# A nanobody interface on a Fulvivirga response regulator

A histidine, flanked on its helix by a phenylalanine and a leucine, lies at the centre of this site on a response regulator from Fulvivirga. Beside the helix runs a strand whose backbone is available for hydrogen bonding. All structures and binding effects described here come from computation, not experiment.

Target sequence: MKDTPLILLVEDDDIDAFIVHTMLLKFCGNCNIIRLKNGAEATDYFKNNTNQRPSIVLLDLIMPRMDGKEFLSEMQKDGELSKLPIVILSSSSSFCDMQECEDKGVLKYFVKPLTPDISKEIIHLASVA

Starting nanobody: QVQLQESGGGLVQAGGSLRLSCAASGSILSIENAGWYRQAPGKLRELVAAIINSGLTIYADSVKGRFTISRDNAKNTVYLQMNSLKAEDTAVYYCNAMIETPDYDVDYWGQGTQVTVSS

In silico complex, binder last:
């Protein structure tokens, strides 16, 4: 595969976005990262940018305009978007949240803080897409 | 087309100072999170300093008190003032910024500028 992995980061907090960005770039020097600040921006991205599919979508569950669970539900309604590899990276360790995301077909659920091991696994998942 | 261009690198004596500039050009609404990274031969790229959209600054322990990151939003430029330079600061310095464009935030890198600190 010759293409640079594209990672969509759906995260509303600038500090958390900086931390994720810094950790991912430590282990992937050629990854492209696009940050979307909420589910609504993510929805608009997919409506307007159909020519490049992301290798992975990193989603924070807690967002002000459209929470991550609502975003996941909207994606399940679209046959092509339901196939996107979604990984949760969230401060929530709730079993209810984990079960709900599993029921909606997410690829993996990781609990913050982002560690080197989690970062390497995310990069691996992006590279095999 | 958004581009980041670094300038201000070069050769300097130990104890000296340099000021790096990173200018963003193209279709830009704003510079959000931005930072300076450096890479010495055979080492991983490491964060030197960052400035968050809110104005919060973050520094690596090795440069704290010697380096200062700042930005000029009117010029779409991020600066790194490097004082009391040491030989171990020798590296290629890269500017990185998350740039707000009309559509969404996109990550960009500059091409790098060499800083060499001699005894």
């Amino acid at each position: 595969m010759k293409d640079t992995p594209l990672i969509l980061l759906v995260e509303d907090d600038d500090i958390d976005a900086f931390i994720v960005h810094t950790m991912l770039l430590k282990f992937c020097g050629n990854c492209n990262i696009i940050r979307l600040k909420n589910g609504a921006e993510a929805t608009d991205y997919f409506k307007n940018n159909t020519n490049q599919r992301p290798s992975i979508v990193l989603l924070d569950l807690i967002m002000p305009r459209m929470d991550g669970k609502e975003f996941l539900s909207e994606m399940q309604k679209d046959g092509e978007l339901s196939k996107l590899p979604i990984v949760i990276l969230s401060s929530s360790s709730s079993f209810c949240d984990m079960q709900e995301c599993e029921d909606k077909g997410v690829l993996k659920y990781f609990v913050k803080p982002l560690t080197p091991d989690i970062s390497k696994e995310i990069i691996h998942l992006a590279s095999v897409a | 087309q958004v581009q980041l261009q670094e300038s201000g690198g070069g050769l300097v004596q130990a104890g000296g100072s340099l000021r790096l500039s990173c200018a963003a050009s193209g279709s830009i609404l704003s510079i959000e999170n931005a930072g300076w990274y450096r890479q010495a031969p055979g080492k991983l790229r490491e964060l030197v300093a960052a400035i968050i959209n809110s104005g919060l600054t973050i520094y690596a322990d090795s440069v704290k008190g010697r380096f200062t990151i700042s930005r000029d939003n009117a010029k779409n430029t991020v600066y790194l003032q490097m004082n009391s330079l040491k030989a171990e600061d020798t590296a290629v310095y890269y500017c990185n910024a998350m740039i707000e464009t009309p559509d969404y935030d996109v990550d960009y890198w500059g091409q790098g500028t060499q800083v060499t600190v001699s005894s």

Residues are numbered sequentially along each chain, not by an antibody scheme. Initially, the binder's CDR2 and nearby framework surround target F18, while CDR3 reaches target H21 and pairs with the strand at I33 and R35. Each mutant is built on and compared with the template, the best design so far.

## 1. E100R and D107N

With the CDR3 swaps E100R and D107N, the nanobody is predicted to bind more tightly. Binder E100 has no steady partner, whereas R100 rests against target K37 despite their like charges. N107 keeps the aspartate's hydrogen bonds to target H21 and the I33 backbone. Binder E32 loses its salt bridges, while binder N33 gains contact with target F18 and H21. These mixed changes do not single out either swap, and both enter the template.

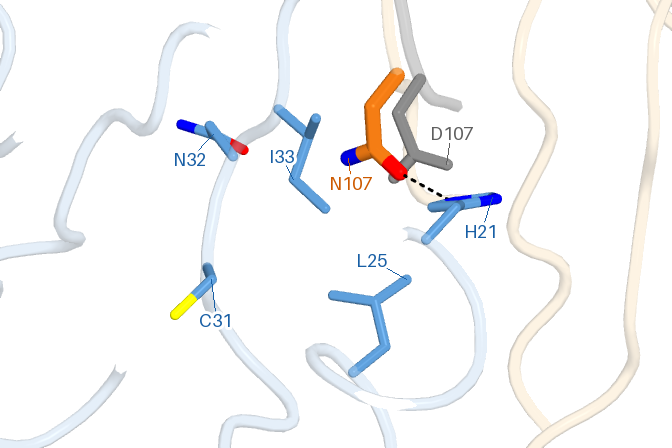
Binder swap D107N beside target H21 and I33, with the old side chain in gray, the new one in orange and target residues in blue. Each close-up shows one of several predicted models, with close polar atoms joined by dashes; a bond that most other predictions lack is treated as absent in the text.

## 2. N96K and R100K

N96K and R100K, both in CDR3, give a far poorer predicted binder. No reliable pose emerges. In the template, N96 hydrogen-bonds to target H21 and touches L25, so a long, charged lysine may fit badly there, although the swap beside target K37 could also contribute. Neither is kept.

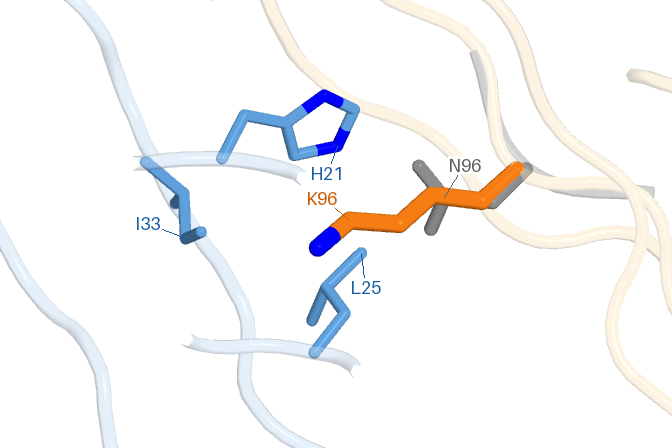
Binder swap N96K laid onto the earlier design's pose, with target H21, L25 and I33.

## 3. M98E

After the CDR3 swap M98E, predicted affinity is lower. Methionine lies against target H21, I33 and R35. Glutamate forms a salt bridge with R35 but gives up that packing and sits near the negatively charged target D14. The ion pair apparently fails to repay the lost nonpolar contact, and M98 stays.

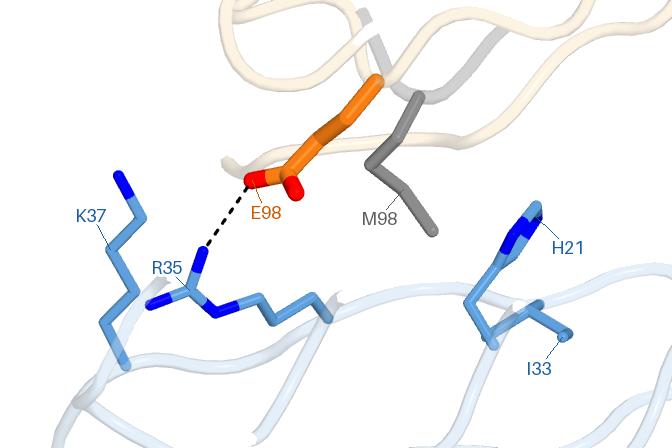
Binder swap M98E with target H21, I33, R35 and K37.

## 4. R100S and N107Y

The mutant carrying R100S and N107Y in CDR3 is predicted to bind far more weakly. It has no dependable pose from which to read contacts. A rigid tyrosine ring might crowd the place where N107 meets target H21 and the I33 backbone, but serine also removes the arginine that touches target K37. The template is unchanged.

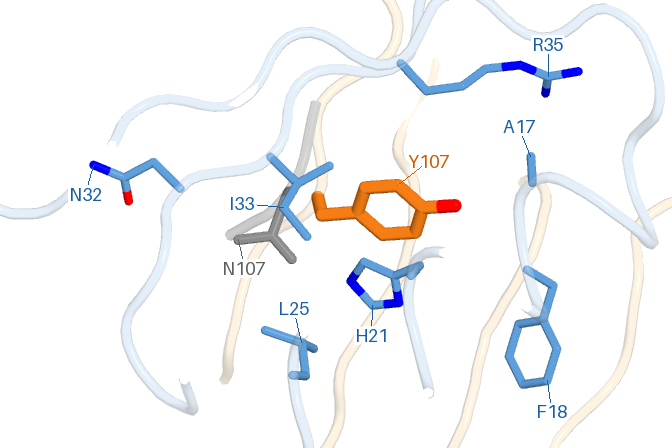
Binder swap N107Y with target H21, I33 and neighbouring residues.

## 5. N107M

N107M, alone in CDR3, leaves predicted affinity about the same. Methionine loses the hydrogen bond to target H21, keeps the backbone bond to I33, and lies against H21, L25, N32 and I33. Packing by a flexible side chain can seemingly stand in for the polar contact. With no clear gain, the template retains N107.

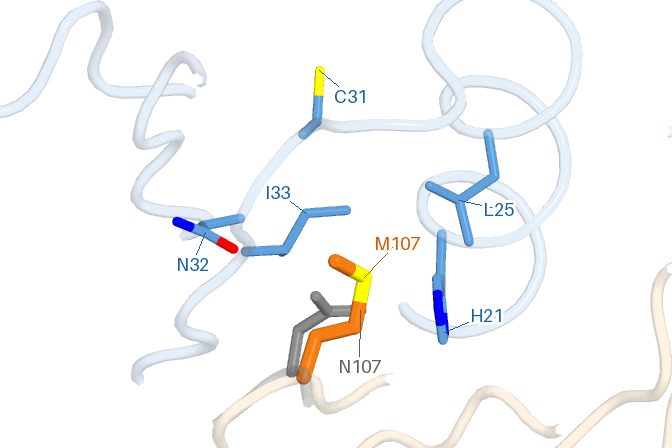
Binder swap N107M with target H21, L25, N32 and I33.

## 6. N33F

The CDR1 swap N33F makes a far better predicted binder. Asparagine touches target F18 and hydrogen-bonds to H21, whereas phenylalanine spreads over A17, F18 and H21. In this template, covering the helix face with a nonpolar ring is probably worth more than the hydrogen bond. Binder E32 also regains its salt bridge with target K37. F33 is carried forward.

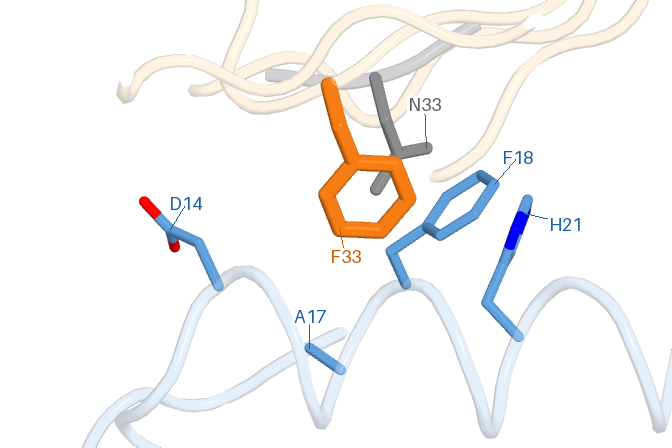
Binder swap N33F with target A17, F18 and H21.

## 7. I58M and Y104S

When I58M in CDR2 is combined with Y104S in CDR3, predicted affinity is much lower. Position 58 contacts target F18 either way. Binder Y104, however, lies against target I34, L36 and Y45 and hydrogen-bonds to D44 and the Y45 backbone, while serine only grazes the strand. Emptying this patch is the likelier cause, though the swaps are not separated. Both are discarded.

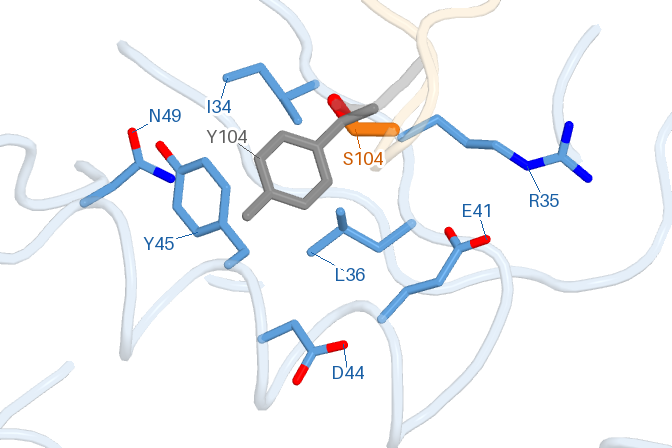
Binder swap Y104S with target I34, L36, D44 and Y45.

## 8. E32H

With E32H in CDR1, the mutant is predicted to bind more weakly. Glutamate forms a salt bridge with target K37 but lies near the like-charged D14. Histidine exchanges both for a hydrogen bond and packing with D14. Losing a negative charge near basic residues may matter, but the contacts do not settle the cause. E32 remains.

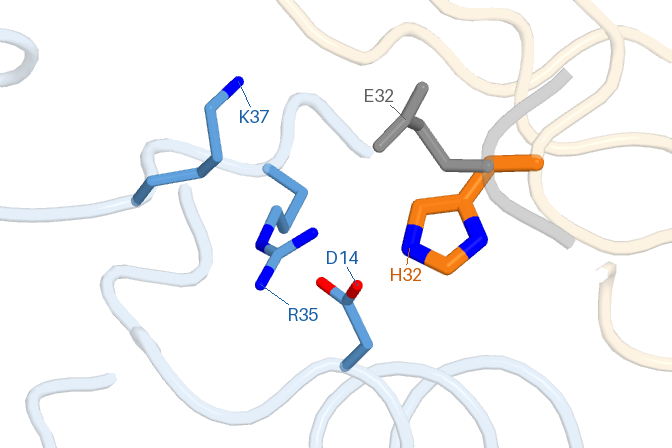
Binder swap E32H with target D14, R35 and K37.

## 9. I52Q and M98Y

Pairing I52Q in CDR2 with M98Y in CDR3 yields a much poorer predicted binder. The complex cannot be placed with confidence. Glutamine brings a polar amide to where isoleucine touches target I15 and F18, and tyrosine puts a stiff ring where methionine meets target R35. Either could be responsible, and neither is adopted.

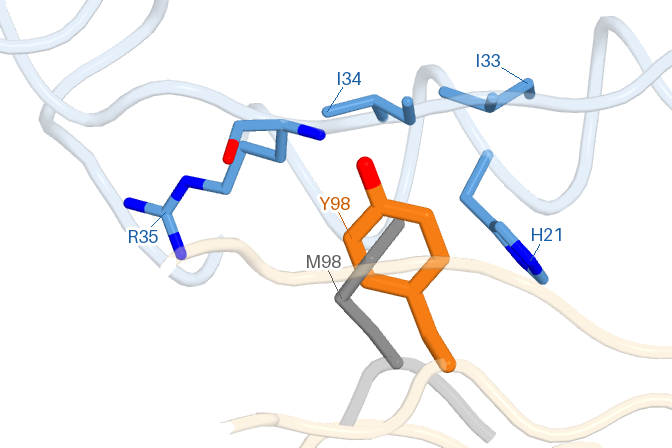
Binder swap M98Y with target H21, I33, I34 and R35.

## 10. I52A and N107D

For I52A in CDR2 together with N107D in CDR3, predicted affinity is higher. Alanine gives up target I15 but still touches F18. The restored aspartate keeps the asparagine's contacts and adds a hydrogen bond to the target I33 backbone. In the framework, binder Y37 reaches target L25 and binder R45 bonds to the G29 backbone, while E32 in CDR1 loses its salt bridge. The nanobody may be settling differently on the helix, though neither swap can take sole credit. Both join the template.

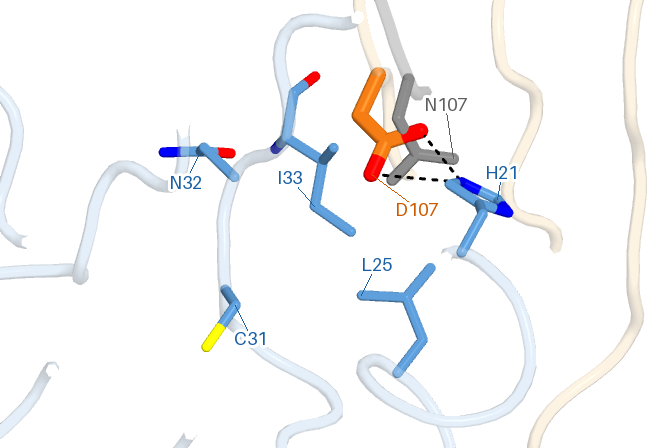
Binder swap N107D with target H21, N32 and I33.

## 11. F33Y and A50G

F33Y in CDR1 and A50G in CDR2 produce a mutant predicted to bind much more weakly. Tyrosine preserves the ring's contacts with target A17, F18 and H21 and adds a hydrogen bond to the A17 backbone. Glycine, lacking alanine's methyl group, almost loses touch with F18. A gap there, a looser backbone or the cost of burying a hydroxyl could each explain the drop. The template keeps F33 and A50.

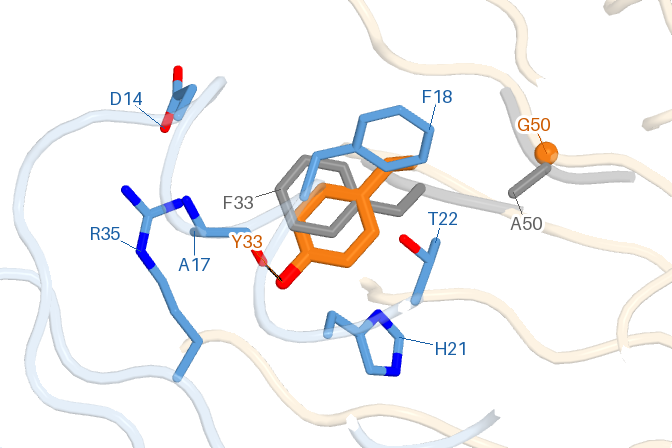
Binder swaps F33Y and A50G with target A17, F18 and H21.

## 12. D105I and D107R

The CDR3 pair D105I and D107R leaves predicted affinity far lower. No trustworthy pose is found. In the template, both aspartates pair with the target strand through their backbones, while D105 forms a salt bridge with target R35 and D107 hydrogen-bonds to H21. Removing both acids and adding an arginine plausibly disrupts this arrangement near a basic surface. Both aspartates stay.

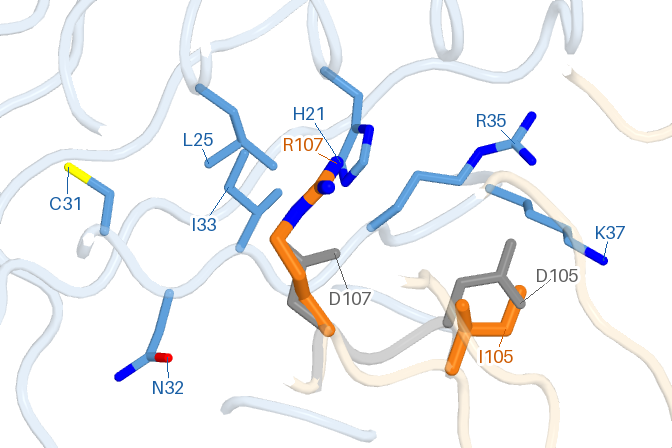
Binder swaps D107R and D105I laid onto the earlier design's pose, with target H21, I33, R35 and K37.

## 13. F33N and N53G

With F33N in CDR1 and N53G in CDR2, predicted binding is essentially unchanged. Binder N33 touches only target F18, glycine gives up a marginal contact with target D14, and binder L56 gains target I15. Given the earlier benefit of phenylalanine, the contacts do not readily explain this. Glycine may compensate, or the ring may matter less in this template, which is retained.

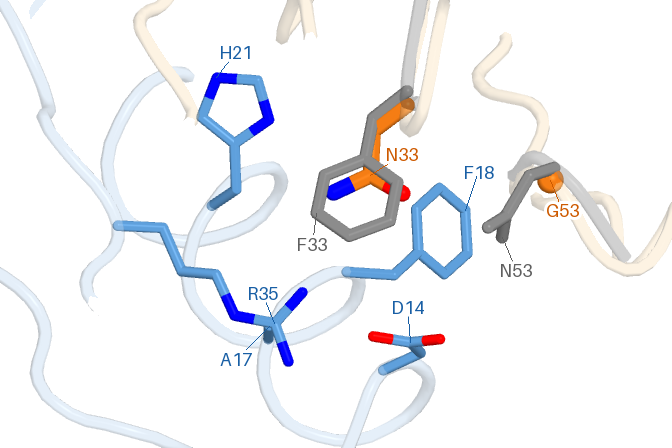
Binder swaps F33N and N53G with target D14, A17, F18 and H21.

## 14. M98E

Made on the current template, the CDR3 swap M98E gives a poorer predicted binder. Glutamate touches target R35 and forms a salt bridge with it, but loses methionine's contacts with H21 and I33. Binder D107 also loses its hydrogen bond to H21. The same result in two templates suggests that packing matters more here than charge pairing, and M98 is kept.

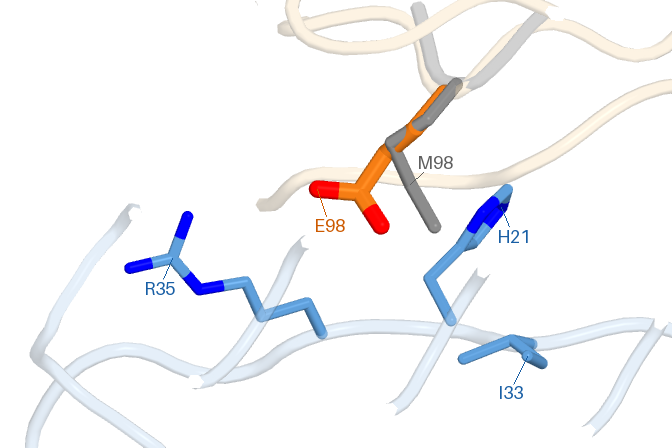
Binder swap M98E with target H21, I33 and R35.

## 15. M98W and Y104L

A mutant with M98W and Y104L in CDR3 is predicted to bind far more weakly. Its pose is too uncertain to interpret. Tryptophan may be too bulky for methionine's place between target H21 and R35, while leucine lacks both the ring that meets target Y45 and the hydroxyl that can bond to D44. Their effects cannot be separated, and both are dropped.

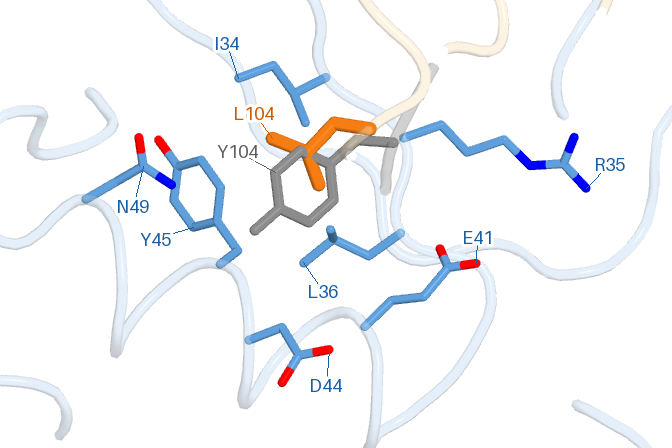
Binder swap Y104L with target I34, L36, D44 and Y45.

## 16. I51F and M98V

Combining I51F in CDR2 with M98V in CDR3 lowers predicted affinity. Position 51 hardly reaches target F18 with either side chain. Valine still touches target H21 but loses I33 and R35, suggesting that it is too short to span helix and strand, although an indirect effect of F51 remains possible. Neither swap is retained.

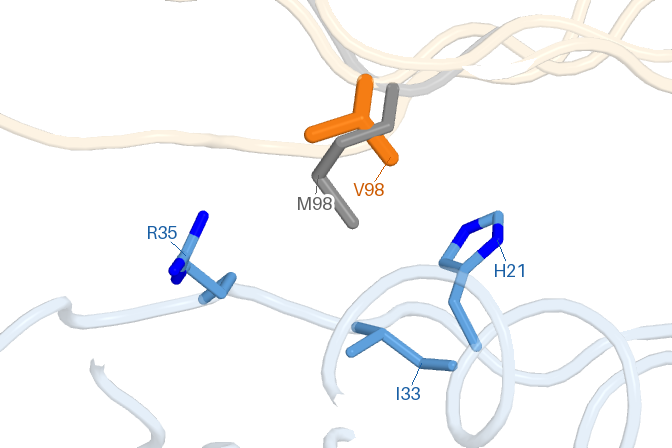
Binder swap M98V with target H21, I33 and R35.

## The final design and what the target favors

The best design is mutant 10, which differs from the start by N33F, I52A and E100R. It is predicted to bind far more tightly than the starting nanobody, with moderate confidence in the modelled interface.

Final nanobody: QVQLQESGGGLVQAGGSLRLSCAASGSILSIEFAGWYRQAPGKLRELVAAIANSGLTIYADSVKGRFTISRDNAKNTVYLQMNSLKAEDTAVYYCNAMIRTPDYDVDYWGQGTQVTVSS

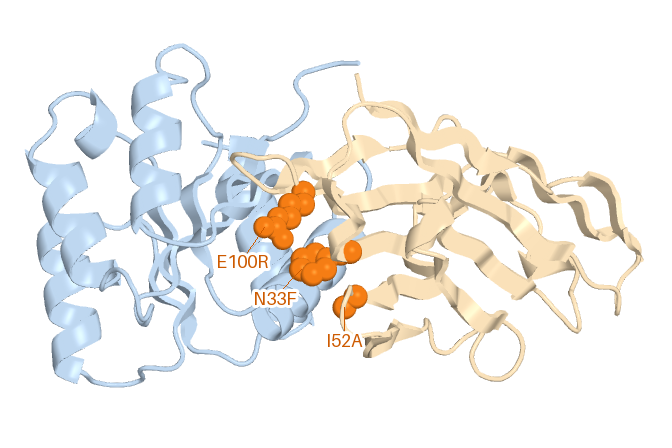
The final complex, with the target in pale blue, the binder in pale orange and side chains that differ from the start as orange spheres.

On the helix, the predictions favor nonpolar cover for target F18, supplied by binder F33, A50, A52, L56 and I58. Phenylalanine at 33 gives the only gain traceable to a single swap, though its value seems to depend on context. At target H21, binder N96 provides a hydrogen bond, and position 98 does best with a long, flexible, nonpolar methionine that also reaches the strand.

Along the strand, the predictions favor backbone pairing through binder positions 105 and 107, with aspartate at 105 facing target R35. Position 107 accommodates aspartate, asparagine or methionine. Binder Y104 supplies an aromatic ring for target I34, L36 and Y45 and a hydrogen bond to D44.

The clearest swaps to avoid are M98E and E32H, each of which lowers predicted affinity on its own. Evidence from paired swaps, which is less direct, also argues against lysine at binder position 96, aromatic rings or valine at 98, tyrosine or arginine at 107, and giving up A50, Y104 or D105.